# A nanobody interface with a cyanobacterial nucleotidyltransferase domain

This site asks a binder to cover exposed aromatic and aliphatic side chains on a helix while also accommodating the polar backbone and charged residues of a neighboring strand and loop. The target is a polymerase beta nucleotidyltransferase domain-containing protein from Cyanobacteriota, and the binder is a nanobody (VHH). All structures and binding effects described here are computed and await experimental testing.

Target sequence: MAKTALDLSPDEWKQYRLPERPITPEIEARWYRAWQLIPELVRRLREDFGAQQIKVFGSAINAAYFSAESDIDLAVWGIPSARYFAAALAVDEFNPEFKVDLIDPTRCHIKLRERINNEGIDV

Starting nanobody: QLQLVESGGGLVQAGGSMRLSCAASGSISNYWMGWHRQAPGKQRELVAAIGDGEIDYDDSVKGRFTISRDNTKNTVYLQMNSLKVEDTAVYYCARLNAERLSEIYWGQGTQVTVSS

A model of the two together, with the target as the first chain:
Amino acid sequence: MAKTALDLSPDEWKQYRLPERPITPEIEARWYRAWQLIPELVRRLREDFGAQQIKVFGSAINAAYFSAESDIDLAVWGIPSARYFAAALAVDEFNPEFKVDLIDPTRCHIKLRERINNEGIDV
Amino acid sequence: QLQLVESGGGLVQAGGSMRLSCAASGSISNYWMGWHRQAPGKQRELVAAIGDGEIDYDDSVKGRFTISRDNTKNTVYLQMNSLKVEDTAVYYCARLNAERLSEIYWGQGTQVTVSS
């Protein structure tokens, strides 16, 4: 099984630590709550909807870019198209604090696909 | 701005039939369209969804409900047969962006009430 962000040790997480600009304790706590939620989302998408690969992208990849308005952005491969609506509803209803933005990289614009592939974190 | 307007709801006796319509103000071609319902005190649940040749039904409605679409009229239909009291709910039309699966546009809903 390929290593994902969920397998990282504290030392490995050091490369994702905050940059030089300050972050409020509230935003940092929100960022940690997002990452506590992500394993539950991944499990649901894999087990219930057949997702084969999942990446986190967008502002969640770096706490310094996270805000009170930030979504959890997930790219997923392998969900059968017949299950798209069921999957969309499941993530929409998952947690009221976070909007989950679920992208199919095989159908999205090339610029977004490149960003997902280059910057996304396997989970 | 896309608008989805449901019609056809109302009161019907158990065992009866009803047809819901959803008129979209824009194109529905190449989008997944769906019917969802929300009973009092319950979460909104998928009833039926239709893509370009694929259909997904909730198990509770299989064999009783039929979803269809007319892309030239930008309209989606839900034919409901053999209605049960437990089918009572507000029924919502929805459009799903296949690229961005979290982007769901919702209609205002139409009430379906099935009396015993």

Numbering is sequential along each chain rather than by an antibody scheme. All mutations are in the binder, and each variant is built on and compared with the current lead, initially the starting nanobody.

## CDR3 along the target strand and loop

The mutation p.Ala98Gln lengthens a CDR3 residue that only grazes target Tyr84, Asp104 and Arg107. The variant is a better predicted binder and becomes the current lead. Gln98 forms a hydrogen bond with target Arg107, suggesting that its amide spans a gap that a methyl group cannot.

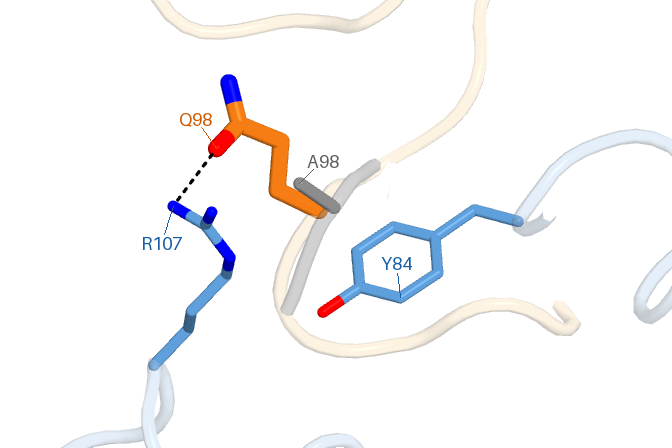
The p.Ala98Gln site with target Tyr84 and Arg107, showing the old side chain in gray, the new one in orange and target residues in blue. These views use one predicted model apiece and draw its polar contacts as dashes; the discussion ignores those that don't recur across predictions.

Binder Arg100 packs against target Asp101 and Ile103, and p.Arg100Tyr replaces it with a neutral aromatic residue. The calculation disfavors this variant. Tyr100 retains only the Ile103 contact, and binder Asp56 loses its packing on target Ala82. A positive side chain probably suits the acidic target Asp101 better.

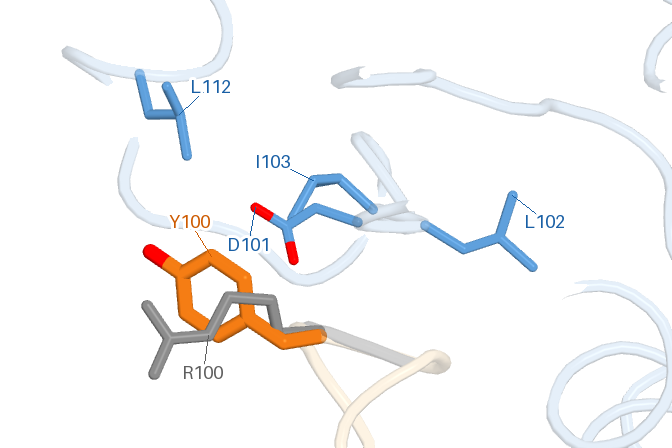
The p.Arg100Tyr site with target Asp101, Leu102, Ile103 and Leu112.

The charge reversal p.Glu99Arg affects a residue that shares a backbone hydrogen bond with target Asp104 and rests against target Arg107 and Cys108. The variant is predicted to bind far more weakly. No reliable binding geometry emerges, so repulsion from target Arg107 is only a possible cause.

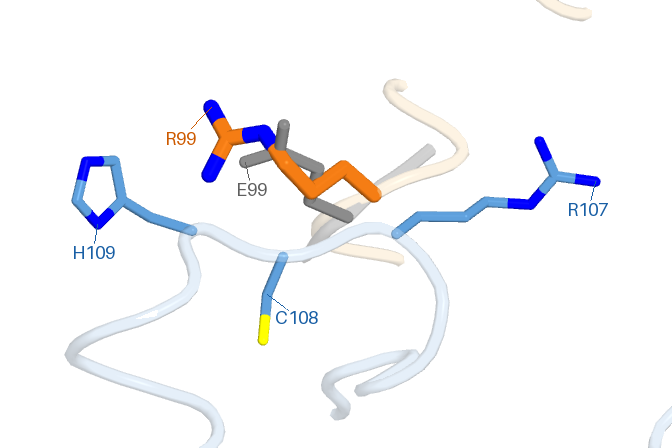
The p.Glu99Arg site with target Arg107, Cys108 and His109.

## The CDRs around the target helix and loop

In CDR2, p.Gly51Tyr adds a large ring at a position with no persistent target contact. The result is a poorer predicted binder. Tyr51 does form a hydrogen bond with target Arg107, but the added bulk or the loss of glycine's backbone freedom may outweigh it.

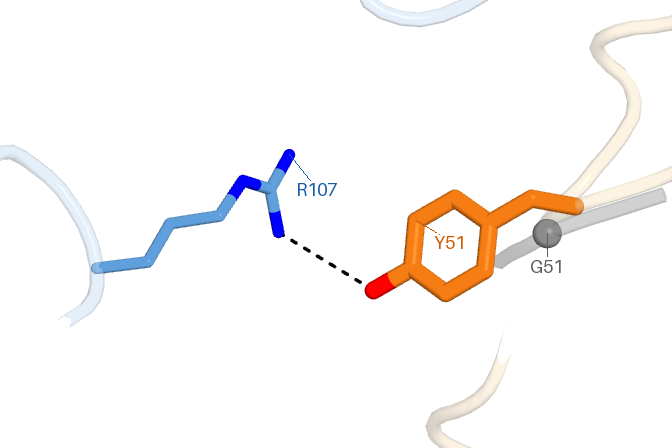
The p.Gly51Tyr site with target Arg107.

In CDR1, p.Gly34Lys places a long, charged side chain where glycine lightly brushes target Phe85. The calculation strongly disfavors it and cannot place the binder with confidence. Lysine may crowd the aromatic ring or bury a charge beside it.

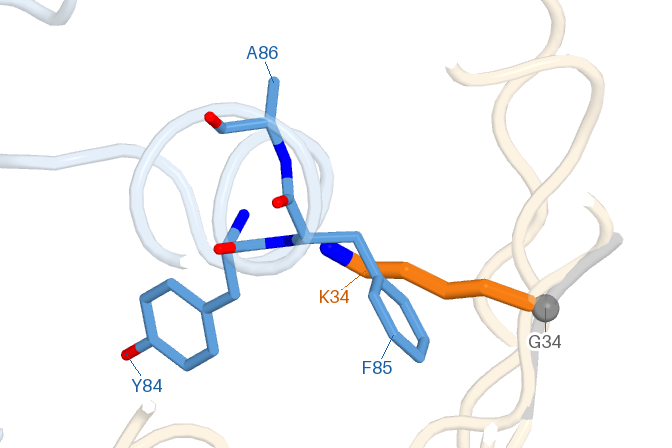
The p.Gly34Lys variant laid onto the earlier design's pose, with target Tyr84, Phe85 and Ala86.

With p.Glu99Leu, a hydrocarbon side chain replaces the CDR3 glutamate that contacts target Asp104, Arg107 and Cys108. Predicted binding is much weaker. Both the backbone hydrogen bond and the packing survive, so the contacts do not explain the loss. Glutamate may contribute a longer-range attraction to target Arg107.

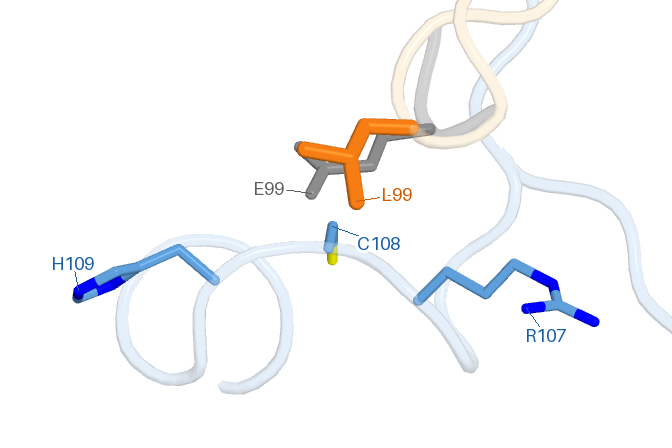
The p.Glu99Leu site with target Arg107, Cys108 and His109.

The mutation p.Glu54Asn shortens and neutralizes a CDR2 residue that hydrogen-bonds to target Ser81. Predicted binding is essentially unchanged, and the mutation is not retained. Asn54 preserves the bond, suggesting that it needs no charge. Binder Asp52 also gains a salt bridge with target Arg107, without evident net benefit.

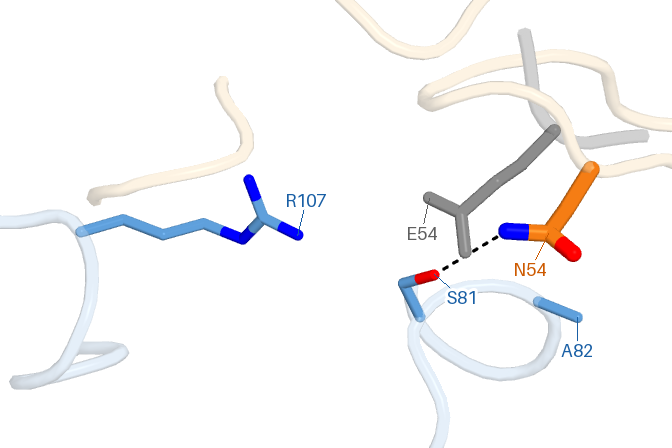
The p.Glu54Asn site with target Ser81, Ala82 and Arg107.

## The surface facing target Phe85

Binder Leu96, in CDR3, lies against target Tyr84 and Phe85, and p.Leu96Ile moves its branch point closer to the backbone. This variant is predicted to bind more weakly. Ile96 keeps Phe85 but loses Tyr84, while binder Trp32 and Asp56 lose their packing on target Phe85 and Ala82, respectively. The altered shape appears to disturb the fit of its neighbors.

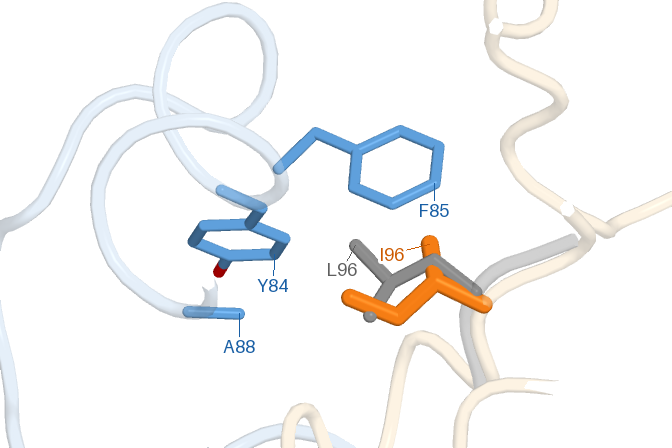
The p.Leu96Ile site with target Tyr84, Phe85 and Ala88.

Next to it, p.Arg95Trp replaces an arginine that makes only marginal contact with target Phe85. The calculation disfavors the change. Trp95 engages the ring no further, although binder Leu101 gains packing on target Asp104. These contacts leave the decline unexplained.

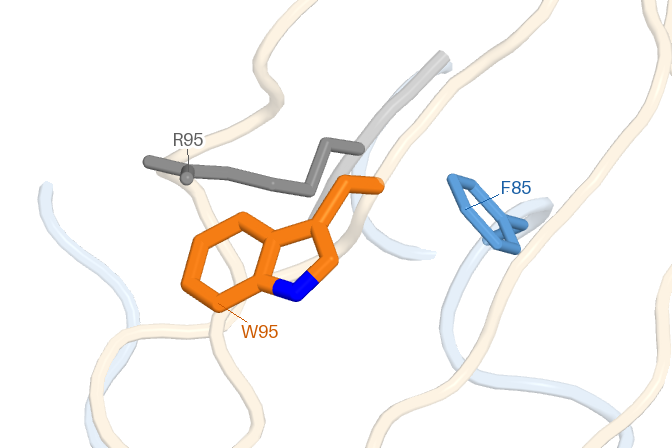
The p.Arg95Trp site with target Phe85.

The mutation p.Gly34Trp introduces an aromatic side chain at the CDR1 glycine that skims target Phe85. The variant is a far poorer predicted binder, with no dependable model of the complex. Because lysine and tryptophan fare alike despite their different chemistry, lack of room is the simplest inference.

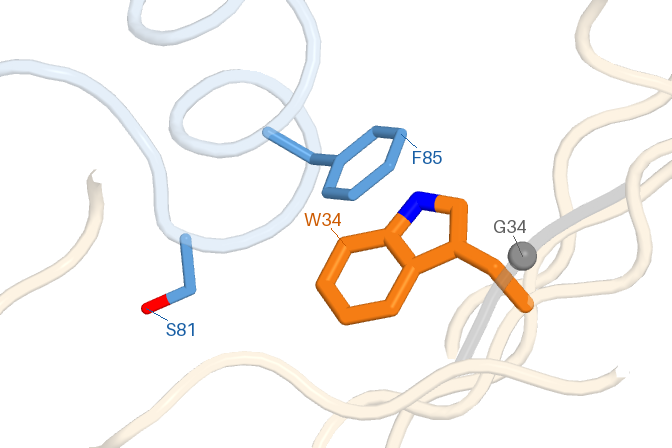
The p.Gly34Trp site with target Ser81 and Phe85.

With p.Leu96Val, the side chain against target Tyr84 and Phe85 becomes one carbon smaller. The variant is predicted to bind far more tightly and becomes the current lead, retaining Gln98. Val96 packs against target Phe85 and Ala88. Binder Glu54 gains packing on target Ser81 and Ala82, and binder Ile104 reaches target Asp92, while binder His36 and Asp56 release target Phe85 and Ala82, respectively. Isoleucine also branches near the backbone and also loses target Tyr84, so valine's smaller size is the likely difference, perhaps letting the binder settle more closely along the helix.

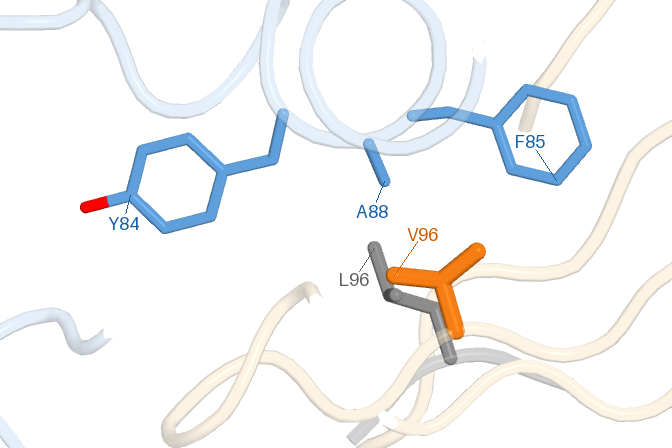
The p.Leu96Val site with target Tyr84, Phe85 and Ala88.

## CDR3 between the target helix and strand

Binder Leu101 now contacts target Tyr84, Ala88 and Leu102, and its backbone hydrogen-bonds to that of Leu102. The mutation p.Leu101Tyr enlarges this residue. The calculation strongly disfavors the variant and yields no trustworthy arrangement of the chains. A rigid phenol ring may not fit between helix and strand.

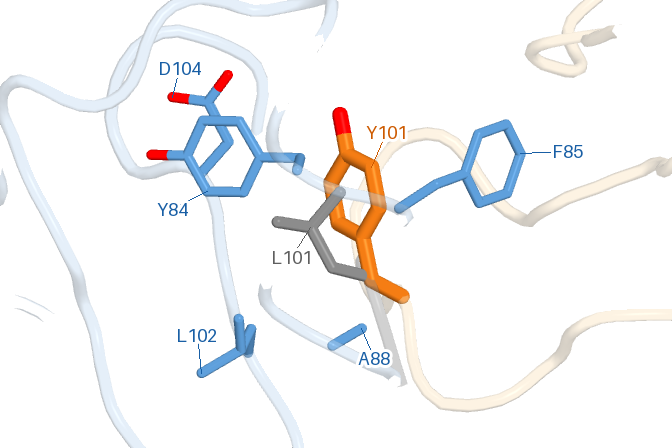
The p.Leu101Tyr site with target Tyr84, Phe85, Ala88, Leu102 and Asp104.

At the same position, p.Leu101Pro alters both the side chain that meets the helix and the backbone that pairs with target Leu102. Predicted binding is far weaker, and the binder's placement is again uncertain. Proline lacks an amide hydrogen and has less reach than leucine, so it could compromise both pairing and packing.

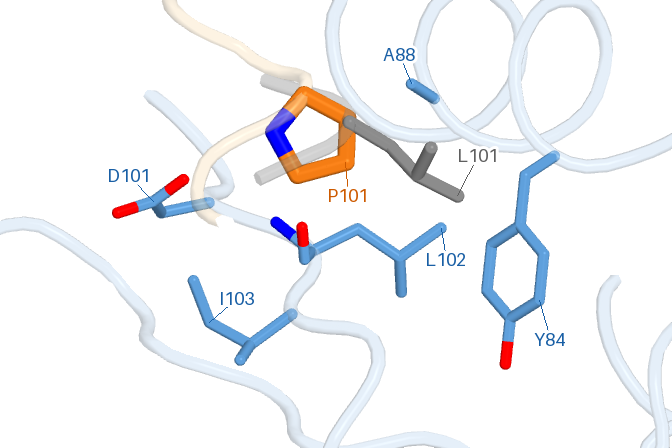
The p.Leu101Pro site with target Tyr84, Ala88, Asp101, Leu102 and Ile103.

The mutation p.Glu103Arg reverses the charge of a CDR3 residue that has no stable target partner. The result is a much poorer predicted binder. Arg103 nevertheless forms salt bridges with target Asp71 and Asp101, and binder Ile104 gains contact with target Leu89, but binder Glu99 no longer rests on target Arg107. The new ion pairs may pull CDR3 out of a more favorable position.

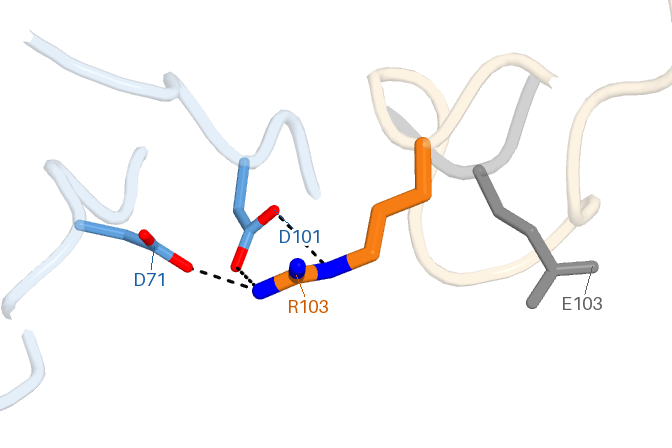
The p.Glu103Arg site with target Asp71 and Asp101.

## Neighbors of target Arg107 and Phe85

The mutation p.Glu99Arg recurs in the Val96 background, where the glutamate still contacts target Asp104, Arg107 and Cys108. The variant is predicted to bind more weakly. Arg99 keeps the backbone bond to Asp104 and the packing on Arg107 but loses Cys108, while binder Gln98 gains contact with target Tyr84. Together with the leucine result, this suggests that the carboxylate matters, although the size of the penalty depends on the background.

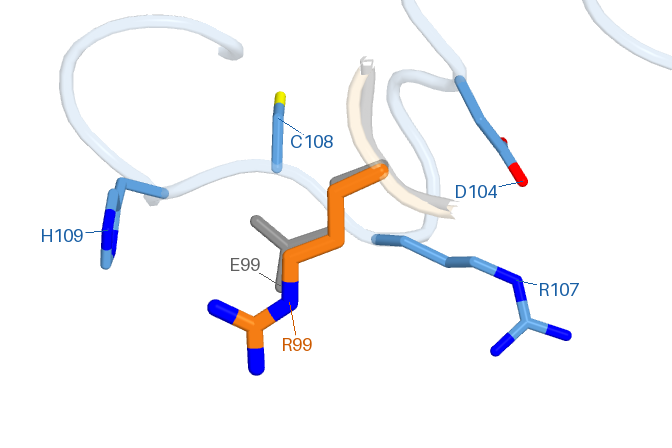
The p.Glu99Arg site with target Asp104, Arg107, Cys108 and His109.

The reversion p.Gln98Ala trims a glutamine that, in the current lead, packs against target Arg107. The calculation strongly disfavors it. Ala98 also touches that arginine, so the contacts do not account for the size of the effect. Still, exchanges in both directions favor glutamine, possibly for its reach and polarity.

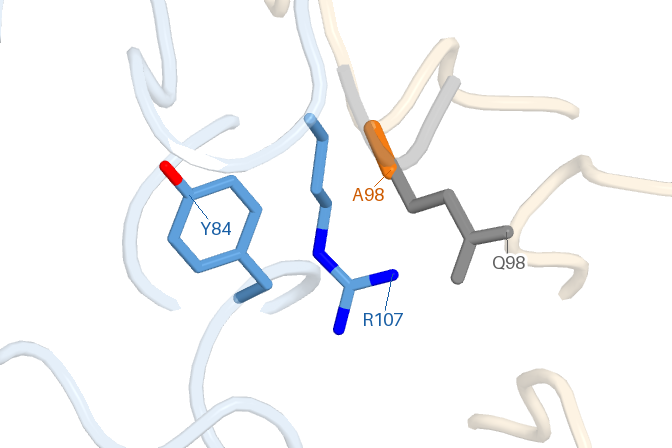
The p.Gln98Ala site with target Tyr84 and Arg107.

In CDR2, p.Ala49Gly removes a methyl group that sits against target Phe85. Predicted binding stays about the same, and the current lead keeps alanine. Gly49 scarcely reaches the ring, suggesting that this contact contributes little on balance.

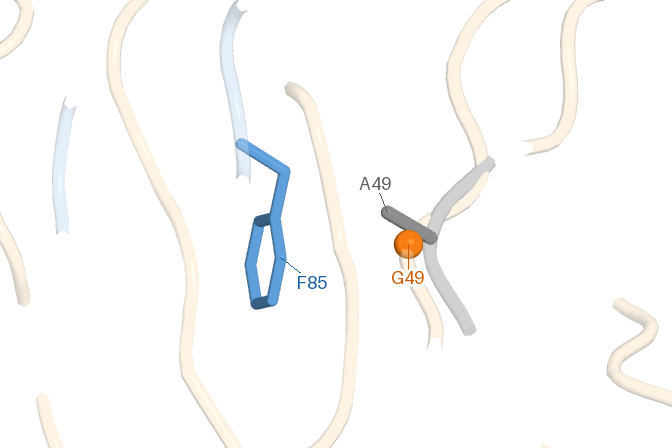
The p.Ala49Gly site with target Phe85.

## The interface as a whole

The best design overall carries p.Leu96Val and p.Ala98Gln. It is a far better predicted binder than the starting nanobody, although its interface is modelled with only moderate confidence.

Final nanobody: QLQLVESGGGLVQAGGSMRLSCAASGSISNYWMGWHRQAPGKQRELVAAIGDGEIDYDDSVKGRFTISRDNTKNTVYLQMNSLKVEDTAVYYCARVNQERLSEIYWGQGTQVTVSS

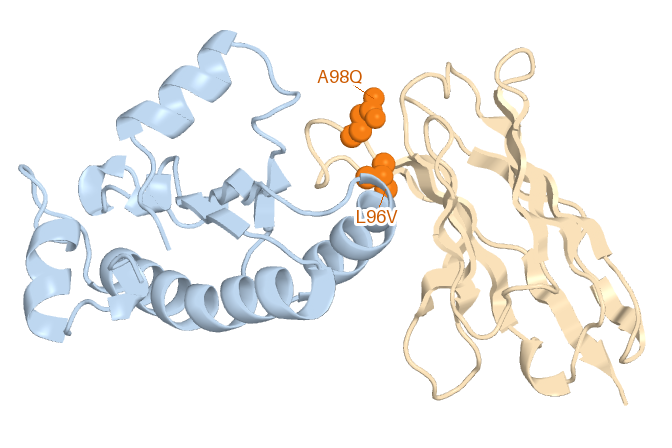
The whole final complex, with the target in pale blue, the binder in pale orange and the side chains that differ from the start as orange spheres.

On the helix, the predictions favor a nonpolar surface of closely matched size. Binder Trp32, Leu46, Ala49, Ala94 and Val96 surround target Phe85, while binder Ile104 and Trp106 cover target Ala88 and Leu89, respectively. Valine is preferred to leucine or isoleucine at binder position 96, and glycine to lysine or tryptophan at position 34.

Along the strand and loop, they favor backbone pairing of binder Glu99 and Leu101 with target Asp104 and Leu102, respectively. The preferred binder side chains are glutamine at 98 and glutamate at 99 beside target Arg107, arginine at 100 opposite target Asp101, and leucine at 101 between helix and strand. Binder positions 49 and 54 tolerate the modest changes examined.

The predictions argue against bulk at binder positions 34 and 51, tryptophan at 95, tyrosine or proline at 101, and removing or reversing the charges at 99, 100 and 103 in the ways tested. At this site, an added hydrogen bond or salt bridge does not by itself make a better predicted binder.